The target is ribosome-binding factor A from an unclassified Candidatus Dependentiae.

Target sequence: MRSTVQDIKRRQKESLLYREISKLFLEVALDNPGFQSLFINKVVLSPDKGLCTVYFYSPKGIDFFKTQLEALKLFKPSLRKALSQTINSRRVPQIVFAFDSQLEKQEHIEQLLDQIKQEND

Starting binder sequence: QEELEKAIEFLKKIESNFIELFEEIEHHHHHHHHHHHISEREFELLKRQFNIIVNHILEKIKKLQ

Folding the sequences together gives this model.
């Protein structure tokens, strides 16, 4: 489907959420040493705007990210409260934290595709 | 080659994201004059984070070349 006005507005809201969430996270990271190795790389908003996925990256990898998940979940309530003050409170999305494996996944997928190609030869 | 281009694009995205955050913090810093201490610590953390992640991605790029 072509880009629509709804897609453009969703991307603009993703940019706003990225900036606000990143500022709040940076403030909390000052008091949480484990968060200081986590970087928010992108924010993705679901088409119905009900779910906001915050993608982290870390040089320490996904296993380190997993050790921080419980602490990140404790951050959620204060994050949602602060977002309600910046964004219409009736439309604060659910927040999910995920790891951005883009470099690892894409490399792995390409290796699998190369193996399939060689097997067909 | 495609992996190299994707790693370079990932680095550019990270740099753009950090530049945006640096500018955003500077603007809100002006809004809260008495919060200068907290904003300075945030700025220093962001600088450190930038150096760490950029160096990490640059090392990945060097290994792909």
């Amino acid at each position: 489907m072509r880009s629509t006005v709804q897609d453009i507005k969703r991307r603009q809201k993703e940019s706003l959420l990225y900036r606000e969430i990143s500022k709040l996270f940076l403030e909390v990271a000052l008091d949480n040493p484990g968060f200081q190795s986590l970087f928010i790389n992108k924010v993705v908003l679901s088409p119905d705007k009900g779910l906001c996925t915050v993608y982290f990256y870390s040089p320490k990898g996904i296993d380190f990210f997993k050790t921080q998940l419980e602490a990140l979940k404790l951050f959620k309530p204060s994050l949602r409260k602060a977002l309600s003050q910046t964004i219409n409170s009736r439309r604060v999305p659910q927040i999910v934290f995920a790891f951005d494996s883009q470099l690892e996944k894409q490399e792995h997928i390409e290796q699998l595709l190369d193996q399939i190609k060689q097997e067909n030869d | 080659q495609e992996e190299l281009e994707k790693a370079i694009e990932f680095l550019k995205k990270i740099e753009s994201n950090f530049i945006e955050l640096f500018e955003e913090i500077e603007h809100h810093h002006h809004h809260h004059h008495h919060h200068h201490h907290i904003s300075e610590r945030e700025f220093e953390l962001l600088k450190r984070q930038f150096n760490i992640i950029v160096n990490h991605i640059l090392e990945k790029i060097k290994k792909l070349q």

Nothing here was measured in an experiment; both the structures and the effects on binding are computational predictions.

The first variant put glutamine in place of Phe18 and arginine in place of Glu24 in the binder's first helix. Its predicted interaction lost much of the strength of the starting binder, which remained the working design. Phe18 had rested against target Phe39, and Glu24 had formed a salt bridge with target Lys23. The variant could not be placed reliably, but losing an aromatic contact and facing a lysine with another positive charge could both be costly.

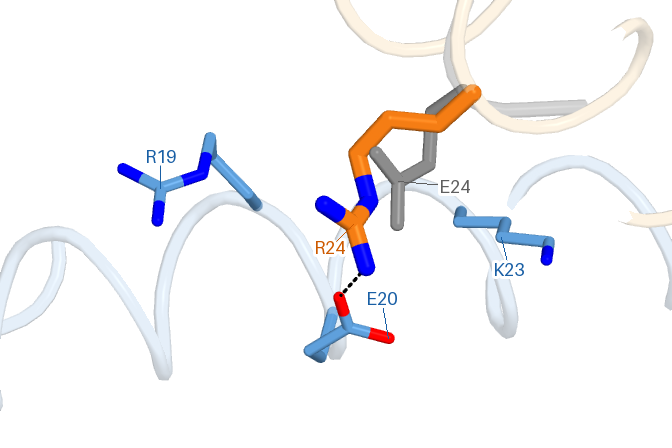
Arginine in place of binder Glu24 near target Arg19, Glu20 and Lys23, with the old side chain gray, the new one orange and target residues blue. These views use one predicted model apiece and draw its polar contacts as dashes; the description keeps to bonds found in a majority of the models.

Methionine in place of Phe10, with aspartate in place of Ile52, was predicted to leave the binder far less able to bind. Phe10 had nestled among target Asn41, Tyr57 and Leu103, whereas Ile52, on the second helix, only grazed target Phe39 and Pro59. No dependable complex emerged. A flexible methionine may be a poor replacement for a flat ring.

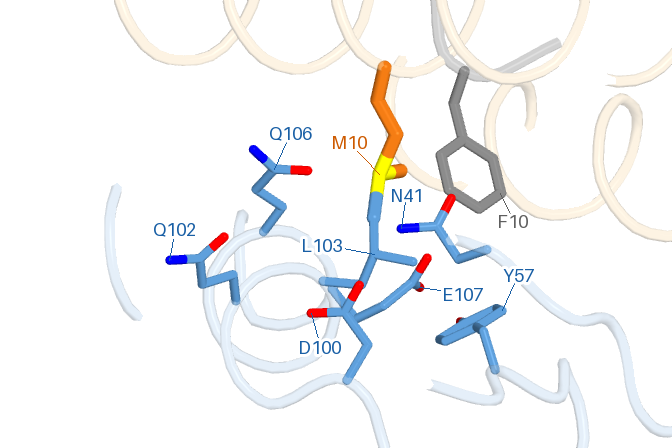
Methionine in place of binder Phe10, with target residues including Asn41, Tyr57 and Leu103.

Judged against the working design, arginine in place of Lys6 and isoleucine in place of Leu21 conferred greatly diminished predicted binding. Lys6 had touched target Gln106, and Leu21 lay against target Tyr18 and Ser22. Both substitutions are conservative, and with the variant's position uncertain, the contacts do not explain the drop.

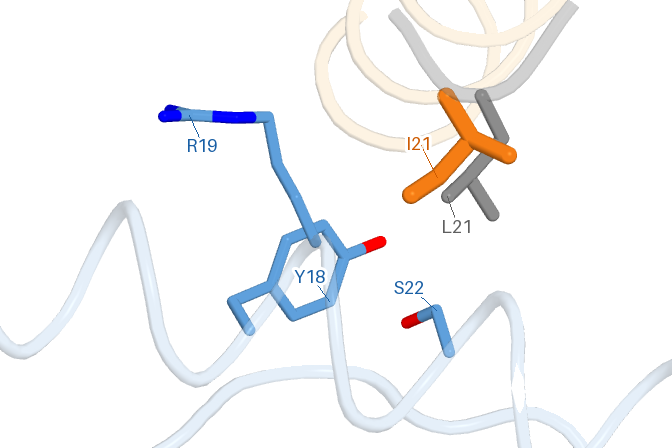
Isoleucine in place of binder Leu21, beside target Tyr18, Arg19 and Ser22.

Leucine in place of Phe10 and valine in place of Ile14 pushed computed binding sharply downward, leaving no trustworthy arrangement of the two proteins. Both substitutions shrink hydrophobic side chains near target Asn41, which Phe10 had contacted and Ile14 had skimmed. Together they may have left that patch underfilled.

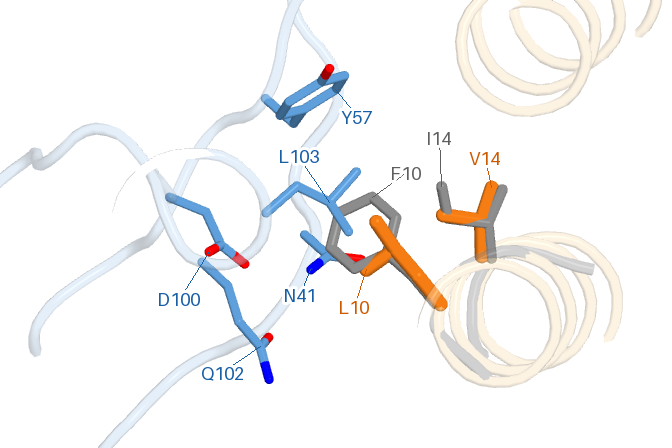
Leucine in place of binder Phe10 and valine in place of Ile14, overlaid on the earlier pose near target Asn41, Tyr57 and Leu103.

The next variant combined isoleucine in place of Leu21 with isoleucine in place of Glu42. Its modelled interaction was far weaker, and its placement unresolved. Binder Glu42 had lain across target Leu26, Glu27 and Leu30, so the substitution removed a possible repulsion from Glu27. Isoleucine branches close to the backbone and may have fitted there awkwardly, though the two substitutions cannot be separated.

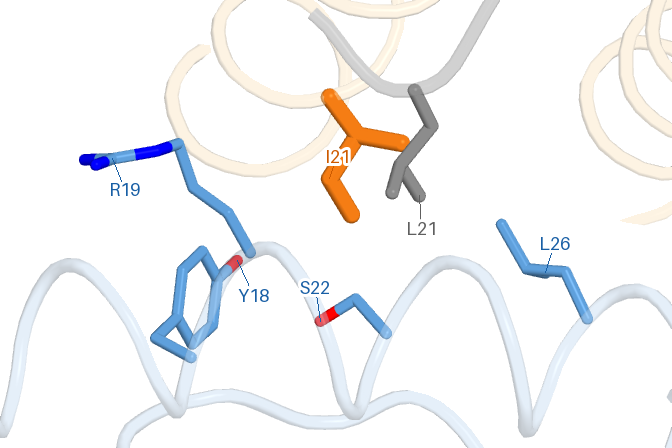
Isoleucine in place of binder Leu21, with target Tyr18, Arg19, Ser22 and Leu26.

Methionine in place of Lys6, with glutamine in place of Phe10, was expected to make the binder much less able to bind. The new contacts could not be determined. Methionine removed a charge beside target Gln106, while glutamine offered a polar amide where a ring had met target Tyr57 and Leu103, plausibly a poor match for those side chains.

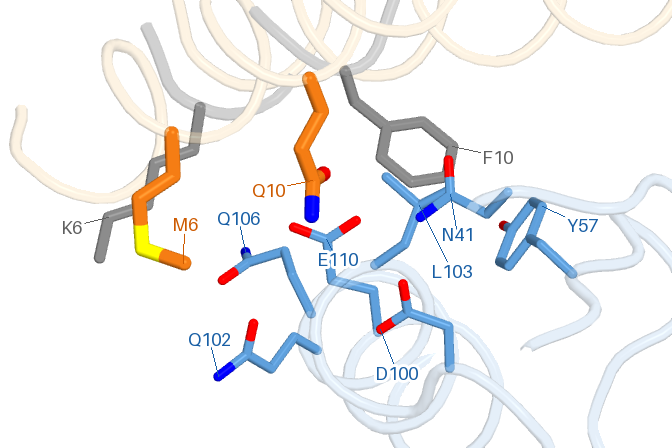
Glutamine in place of binder Phe10 and methionine in place of Lys6, near target Tyr57, Leu103 and Gln106.

Compared with the working design, valine in place of Phe10 and leucine in place of Gln49 gave far poorer predicted binding, with no clear docking position. Binder Gln49 had touched target Phe39 and hydrogen-bonded to the backbone of target Gln36. Leucine cannot make that bond, and valine has much less reach than phenylalanine, so either could have contributed.

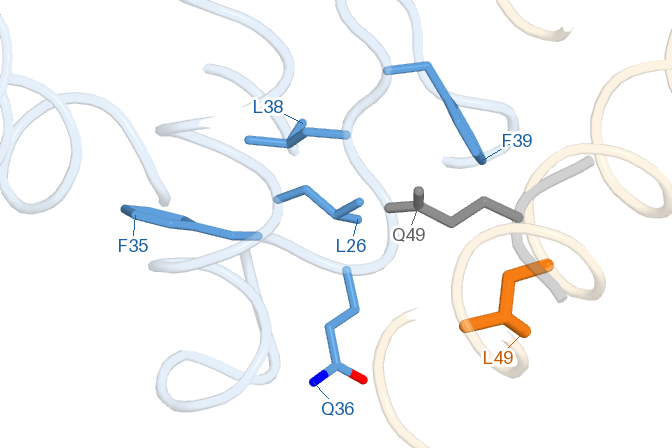
Leucine in place of binder Gln49, overlaid on the earlier pose near target Gln36, Leu38 and Phe39.

Glutamine in place of Lys13 and isoleucine in place of Leu21 pushed predicted binding upward, and this variant became the working design. Lys13 had lacked a consistent partner, but Gln13, whose amide can both donate and accept hydrogen bonds, bonded to target Asn41 and Gln102. Ile21 kept the contacts with target Tyr18 and Ser22. Nearby, binder Phe10 traded target Asn41 for Asp100, Ile14 settled against Asn41, and Asn17 reached Phe39. The new hydrogen bonds are an attractive explanation, although Gln13 was not tried alone.

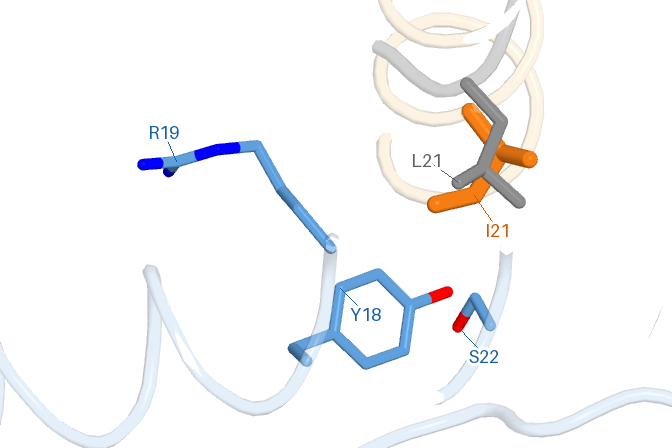
Isoleucine in place of binder Leu21, next to target Tyr18, Arg19 and Ser22.

With phenylalanine in place of Glu42 and threonine in place of Arg48, the computed interaction lost a great deal of strength against the new working design. No reliable complex was found. The ring may have been too bulky beside target Leu26, Glu27 and Leu30, and threonine was probably too short to keep Arg48's hydrogen bond to target Gln36.

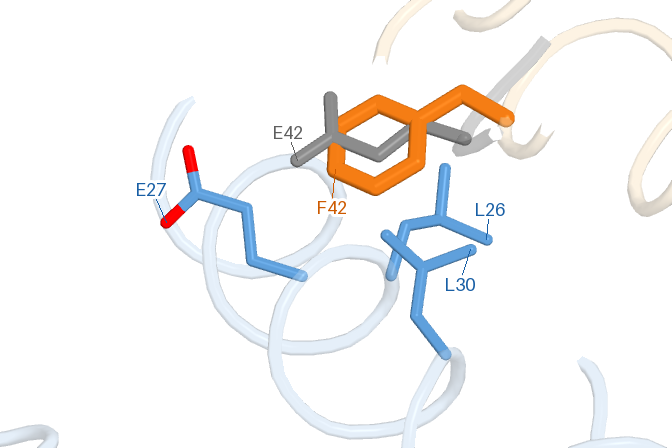
Phenylalanine in place of binder Glu42, facing target Leu26, Glu27 and Leu30.

Aspartate in place of His28 and valine in place of Ile38 were predicted to leave the binder less able to bind. Asp28 formed a salt bridge with target Lys23, which histidine had only brushed, and Val38 also met Lys23, where Ile38 had skimmed target Glu27 and Leu30. Binder Phe10 regained target Asn41, but binder Asn17 and Leu46 both lost target Phe39. Those losses may have outweighed the new charge pair.

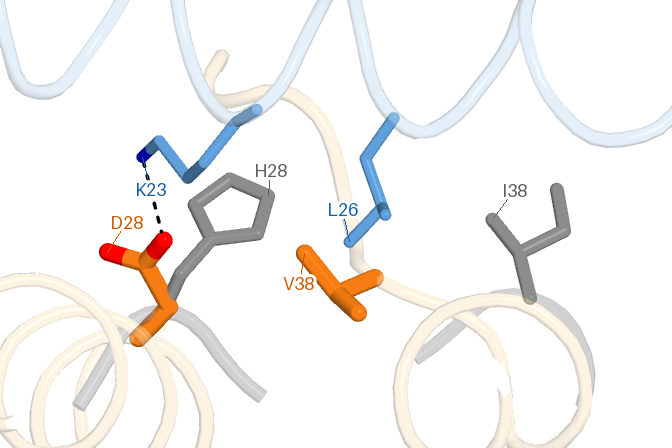
Valine in place of binder Ile38 and aspartate in place of His28 near target Lys23 and Leu26, with the old binder overlaid on the new pose.

Set against the working design, valine in place of both Ile38 and Ile53 greatly reduced predicted binding and left the binder's position in doubt. Ile38 was peripheral, but Ile53 had sat among target Phe39, Tyr57 and Pro59. Removing even one methyl group there may have loosened the hydrophobic fit, though Val38 could share the responsibility.

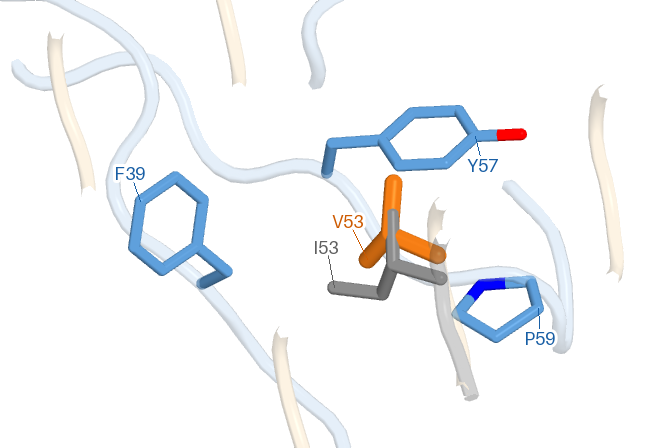
Valine in place of binder Ile53, overlaid on the earlier pose beside target Phe39, Tyr57 and Pro59.

Aspartate in place of Glu24 and tyrosine in place of Leu45 drove modelled binding steeply downward, and no convincing complex formed. Glu24 had bridged to both Arg19 and Lys23 of the target, and aspartate keeps that charge on a shorter arm. Leu45 had been surrounded by target Leu26, Ala29, Leu30 and Gln36, a site that may be too snug for tyrosine.

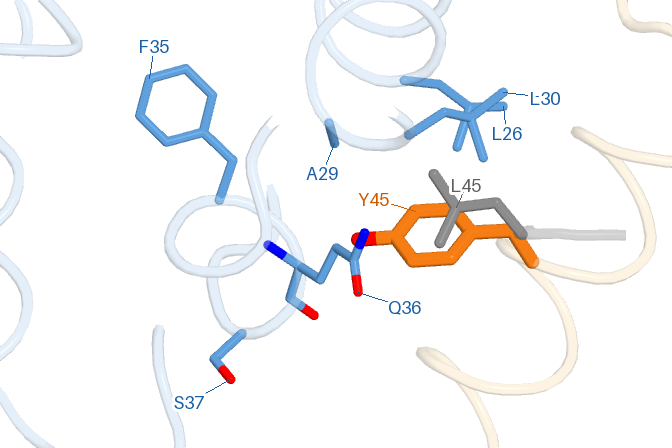
Tyrosine in place of binder Leu45, among target residues including Leu26, Ala29, Leu30 and Gln36.

The variant with tryptophan in place of Phe10 and asparagine in place of His56 made a far weaker predicted interaction, of uncertain geometry. Tryptophan may have crowded the space that Phe10 occupied between target Tyr57, Asp100, Gln102 and Leu103. Asparagine, meanwhile, may not have reproduced His56's hydrogen bond to target Tyr57 or its contact with Pro59.

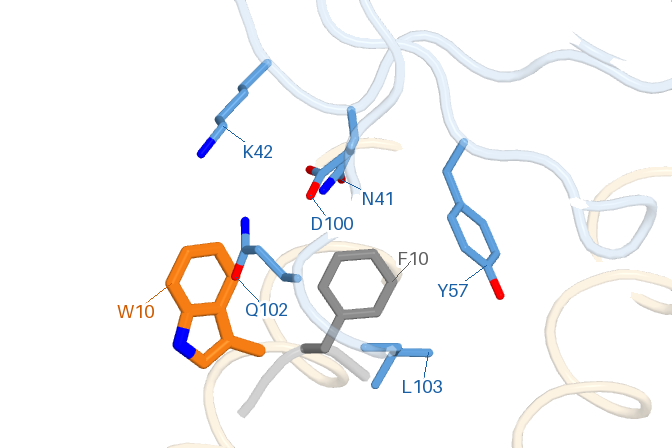
Tryptophan in place of binder Phe10, overlaid on the earlier pose near target Tyr57, Asp100, Gln102 and Leu103.

Lysine in place of Glu3 and isoleucine in place of Ala7 were expected to leave the binder far less able to bind. On paper, lysine relieved a repulsion from target Glu110, and isoleucine offered more surface to target Leu103, which alanine had scarcely reached. The variant could not be positioned with any certainty, however, and the old contacts give no clear reason.

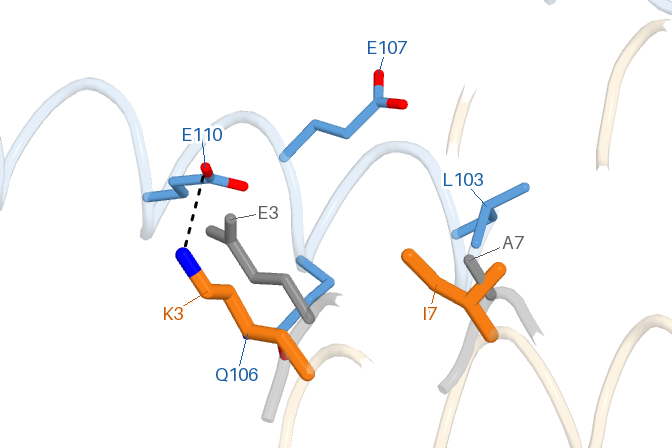
Lysine in place of binder Glu3 and isoleucine in place of Ala7, near target Leu103, Gln106, Glu107 and Glu110.

Relative to the working design, threonine in place of Gln13 and histidine in place of Ile21 conferred much poorer computed binding, without a settled placement. Threonine probably lacked the reach for glutamine's hydrogen bonds to target Asn41 and Gln102. Histidine brought a polar ring to the spot where an aliphatic side chain had met target Tyr18 and Ser22.

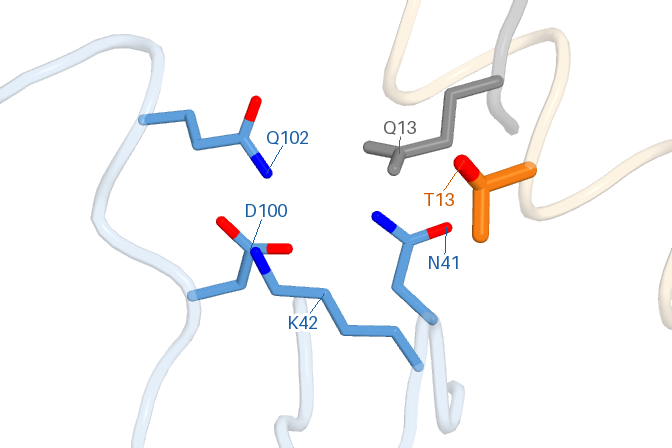
Threonine in place of binder Gln13, overlaid on the earlier pose near target Asn41, Lys42, Asp100 and Gln102.

Lysine in place of Ile8 and aspartate in place of Ile52 moved predicted binding upward, and both were carried into the working design. Position 8 had no lasting target contact before or after, and Asp52 only grazed target Pro59, as isoleucine had. The gain in contacts came elsewhere, in a salt bridge between binder Lys60 and target Glu104, so the effect may have been indirect. Aspartate's tolerance here also suggests that Met10 was the greater problem when the two were paired.

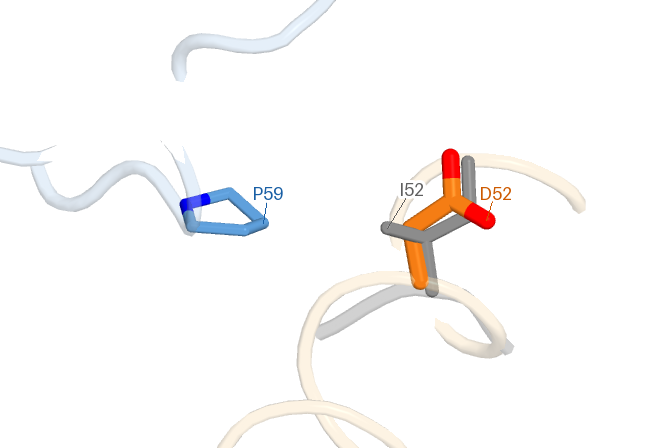
Aspartate in place of binder Ile52, near target Pro59.

With aspartate in place of Glu20 and asparagine in place of Ile21, the modelled interaction fell far below that of the working design. Binder Glu20 had leaned on target Tyr18 and formed a salt bridge with Arg19; the shorter aspartate lost the bridge and hardly reached the tyrosine. Asn21 hydrogen-bonded to Tyr18 but gave up isoleucine's packing against Tyr18 and Ser22. Binder Phe18 also lost target Phe39, and Lys60 lost target Glu104. One new hydrogen bond apparently could not cover those losses.

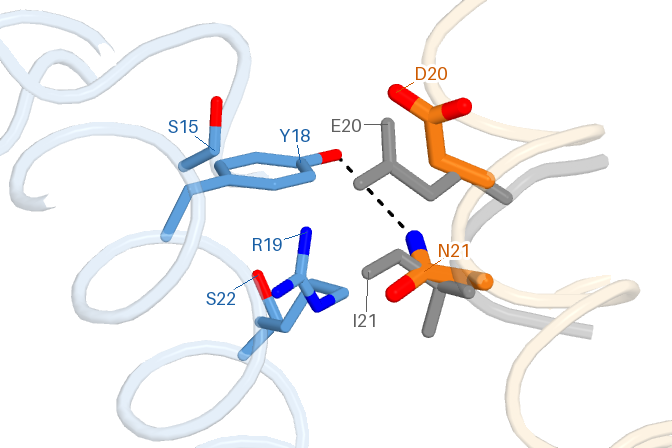
Asparagine in place of binder Ile21 and aspartate in place of Glu20, beside target Ser15, Tyr18, Arg19 and Ser22.

Aspartate in place of Glu24 and leucine in place of Glu42 were predicted to leave the binder about as able to bind, and were not adopted. Asp24 kept the salt bridge to target Lys23 but lost the one to Arg19, while binder Ile25 gained contact with Lys23. Leu42 still lay across target Leu26, Glu27 and Leu30, now without a like charge. Gains and losses may have cancelled, and the result points to Tyr45 as the likelier trouble in the earlier Asp24 variant.

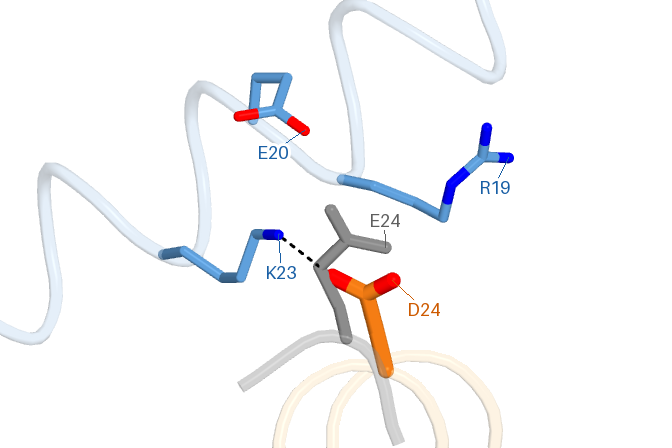
Aspartate in place of binder Glu24, near target Arg19, Glu20 and Lys23.

Judged against the working design, aspartate in place of His28 and leucine in place of Ile38 made essentially no difference to predicted binding, and were not kept. Asp28 again turned a glancing contact with target Lys23 into a salt bridge, while Leu38, like isoleucine, only brushed target Leu30. Such a bridge may gain little over each charge's interaction with water.

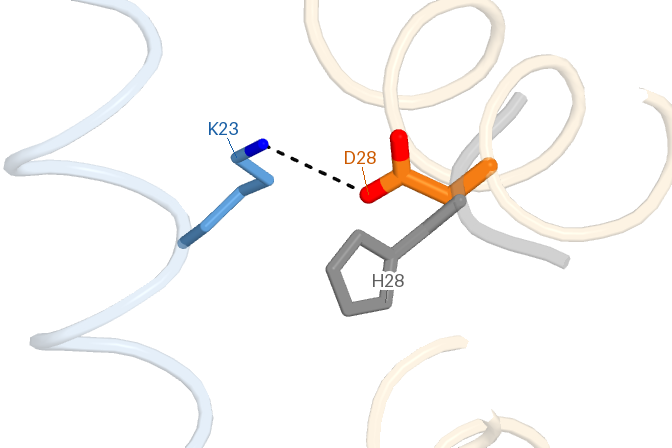
Aspartate in place of binder His28, beside target Lys23.

The best design overall carried lysine in place of Ile8, glutamine in place of Lys13, isoleucine in place of Leu21 and aspartate in place of Ile52. It was predicted to bind far better than the starting binder, through a confidently modelled interface.

Final binder sequence: QEELEKAKEFLKQIESNFIEIFEEIEHHHHHHHHHHHISEREFELLKRQFNDIVNHILEKIKKLQ

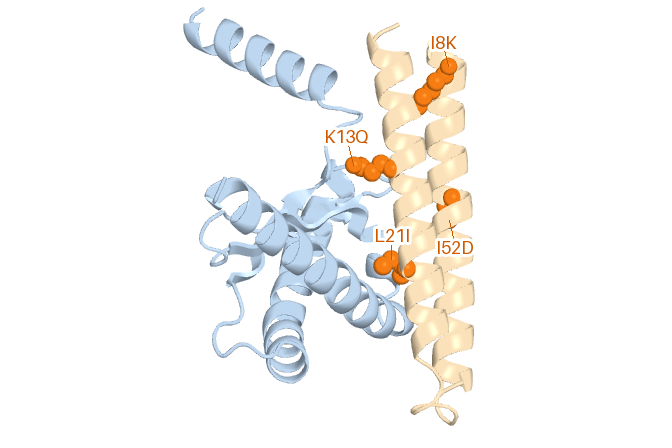
The whole final complex, with the target pale blue, the binder pale orange and the side chains that differ from the start as orange spheres.

For this target, the predictions favor a hydrophobic contact surface spread over both binder helices. Binder Phe10 sits by target Tyr57 and Leu103, and every variant that replaced it fared much worse, though always with a second substitution. Binder Ile14, Phe18, Leu46 and Ile53 gather around target Phe39, and Leu45 fits by target Leu26, Ala29 and Leu30. Position 21 appears to want an aliphatic side chain against target Tyr18, while position 42 can take glutamate or leucine.

The favored polar residues are those that reach their partners: binder Gln13 and Asn17 to target Asn41, Gln49 to the target backbone at Gln36 and Leu38, and His56 to target Tyr57. Binder Glu20 and Glu24 complement target Arg19 and Lys23, while binder Arg41 and Lys60 pair with target Asp31 and Glu104.

Because substitutions came in pairs, the cautions are inferences. The predictions argue against resizing binder positions 10, 45 and 53, making 18 or 21 polar, shortening 13 or 20, and reversing the charge at 24. They also give little reason to add a salt bridge at the edge of the interface, particularly if contacts with target Phe39 are lost along the way.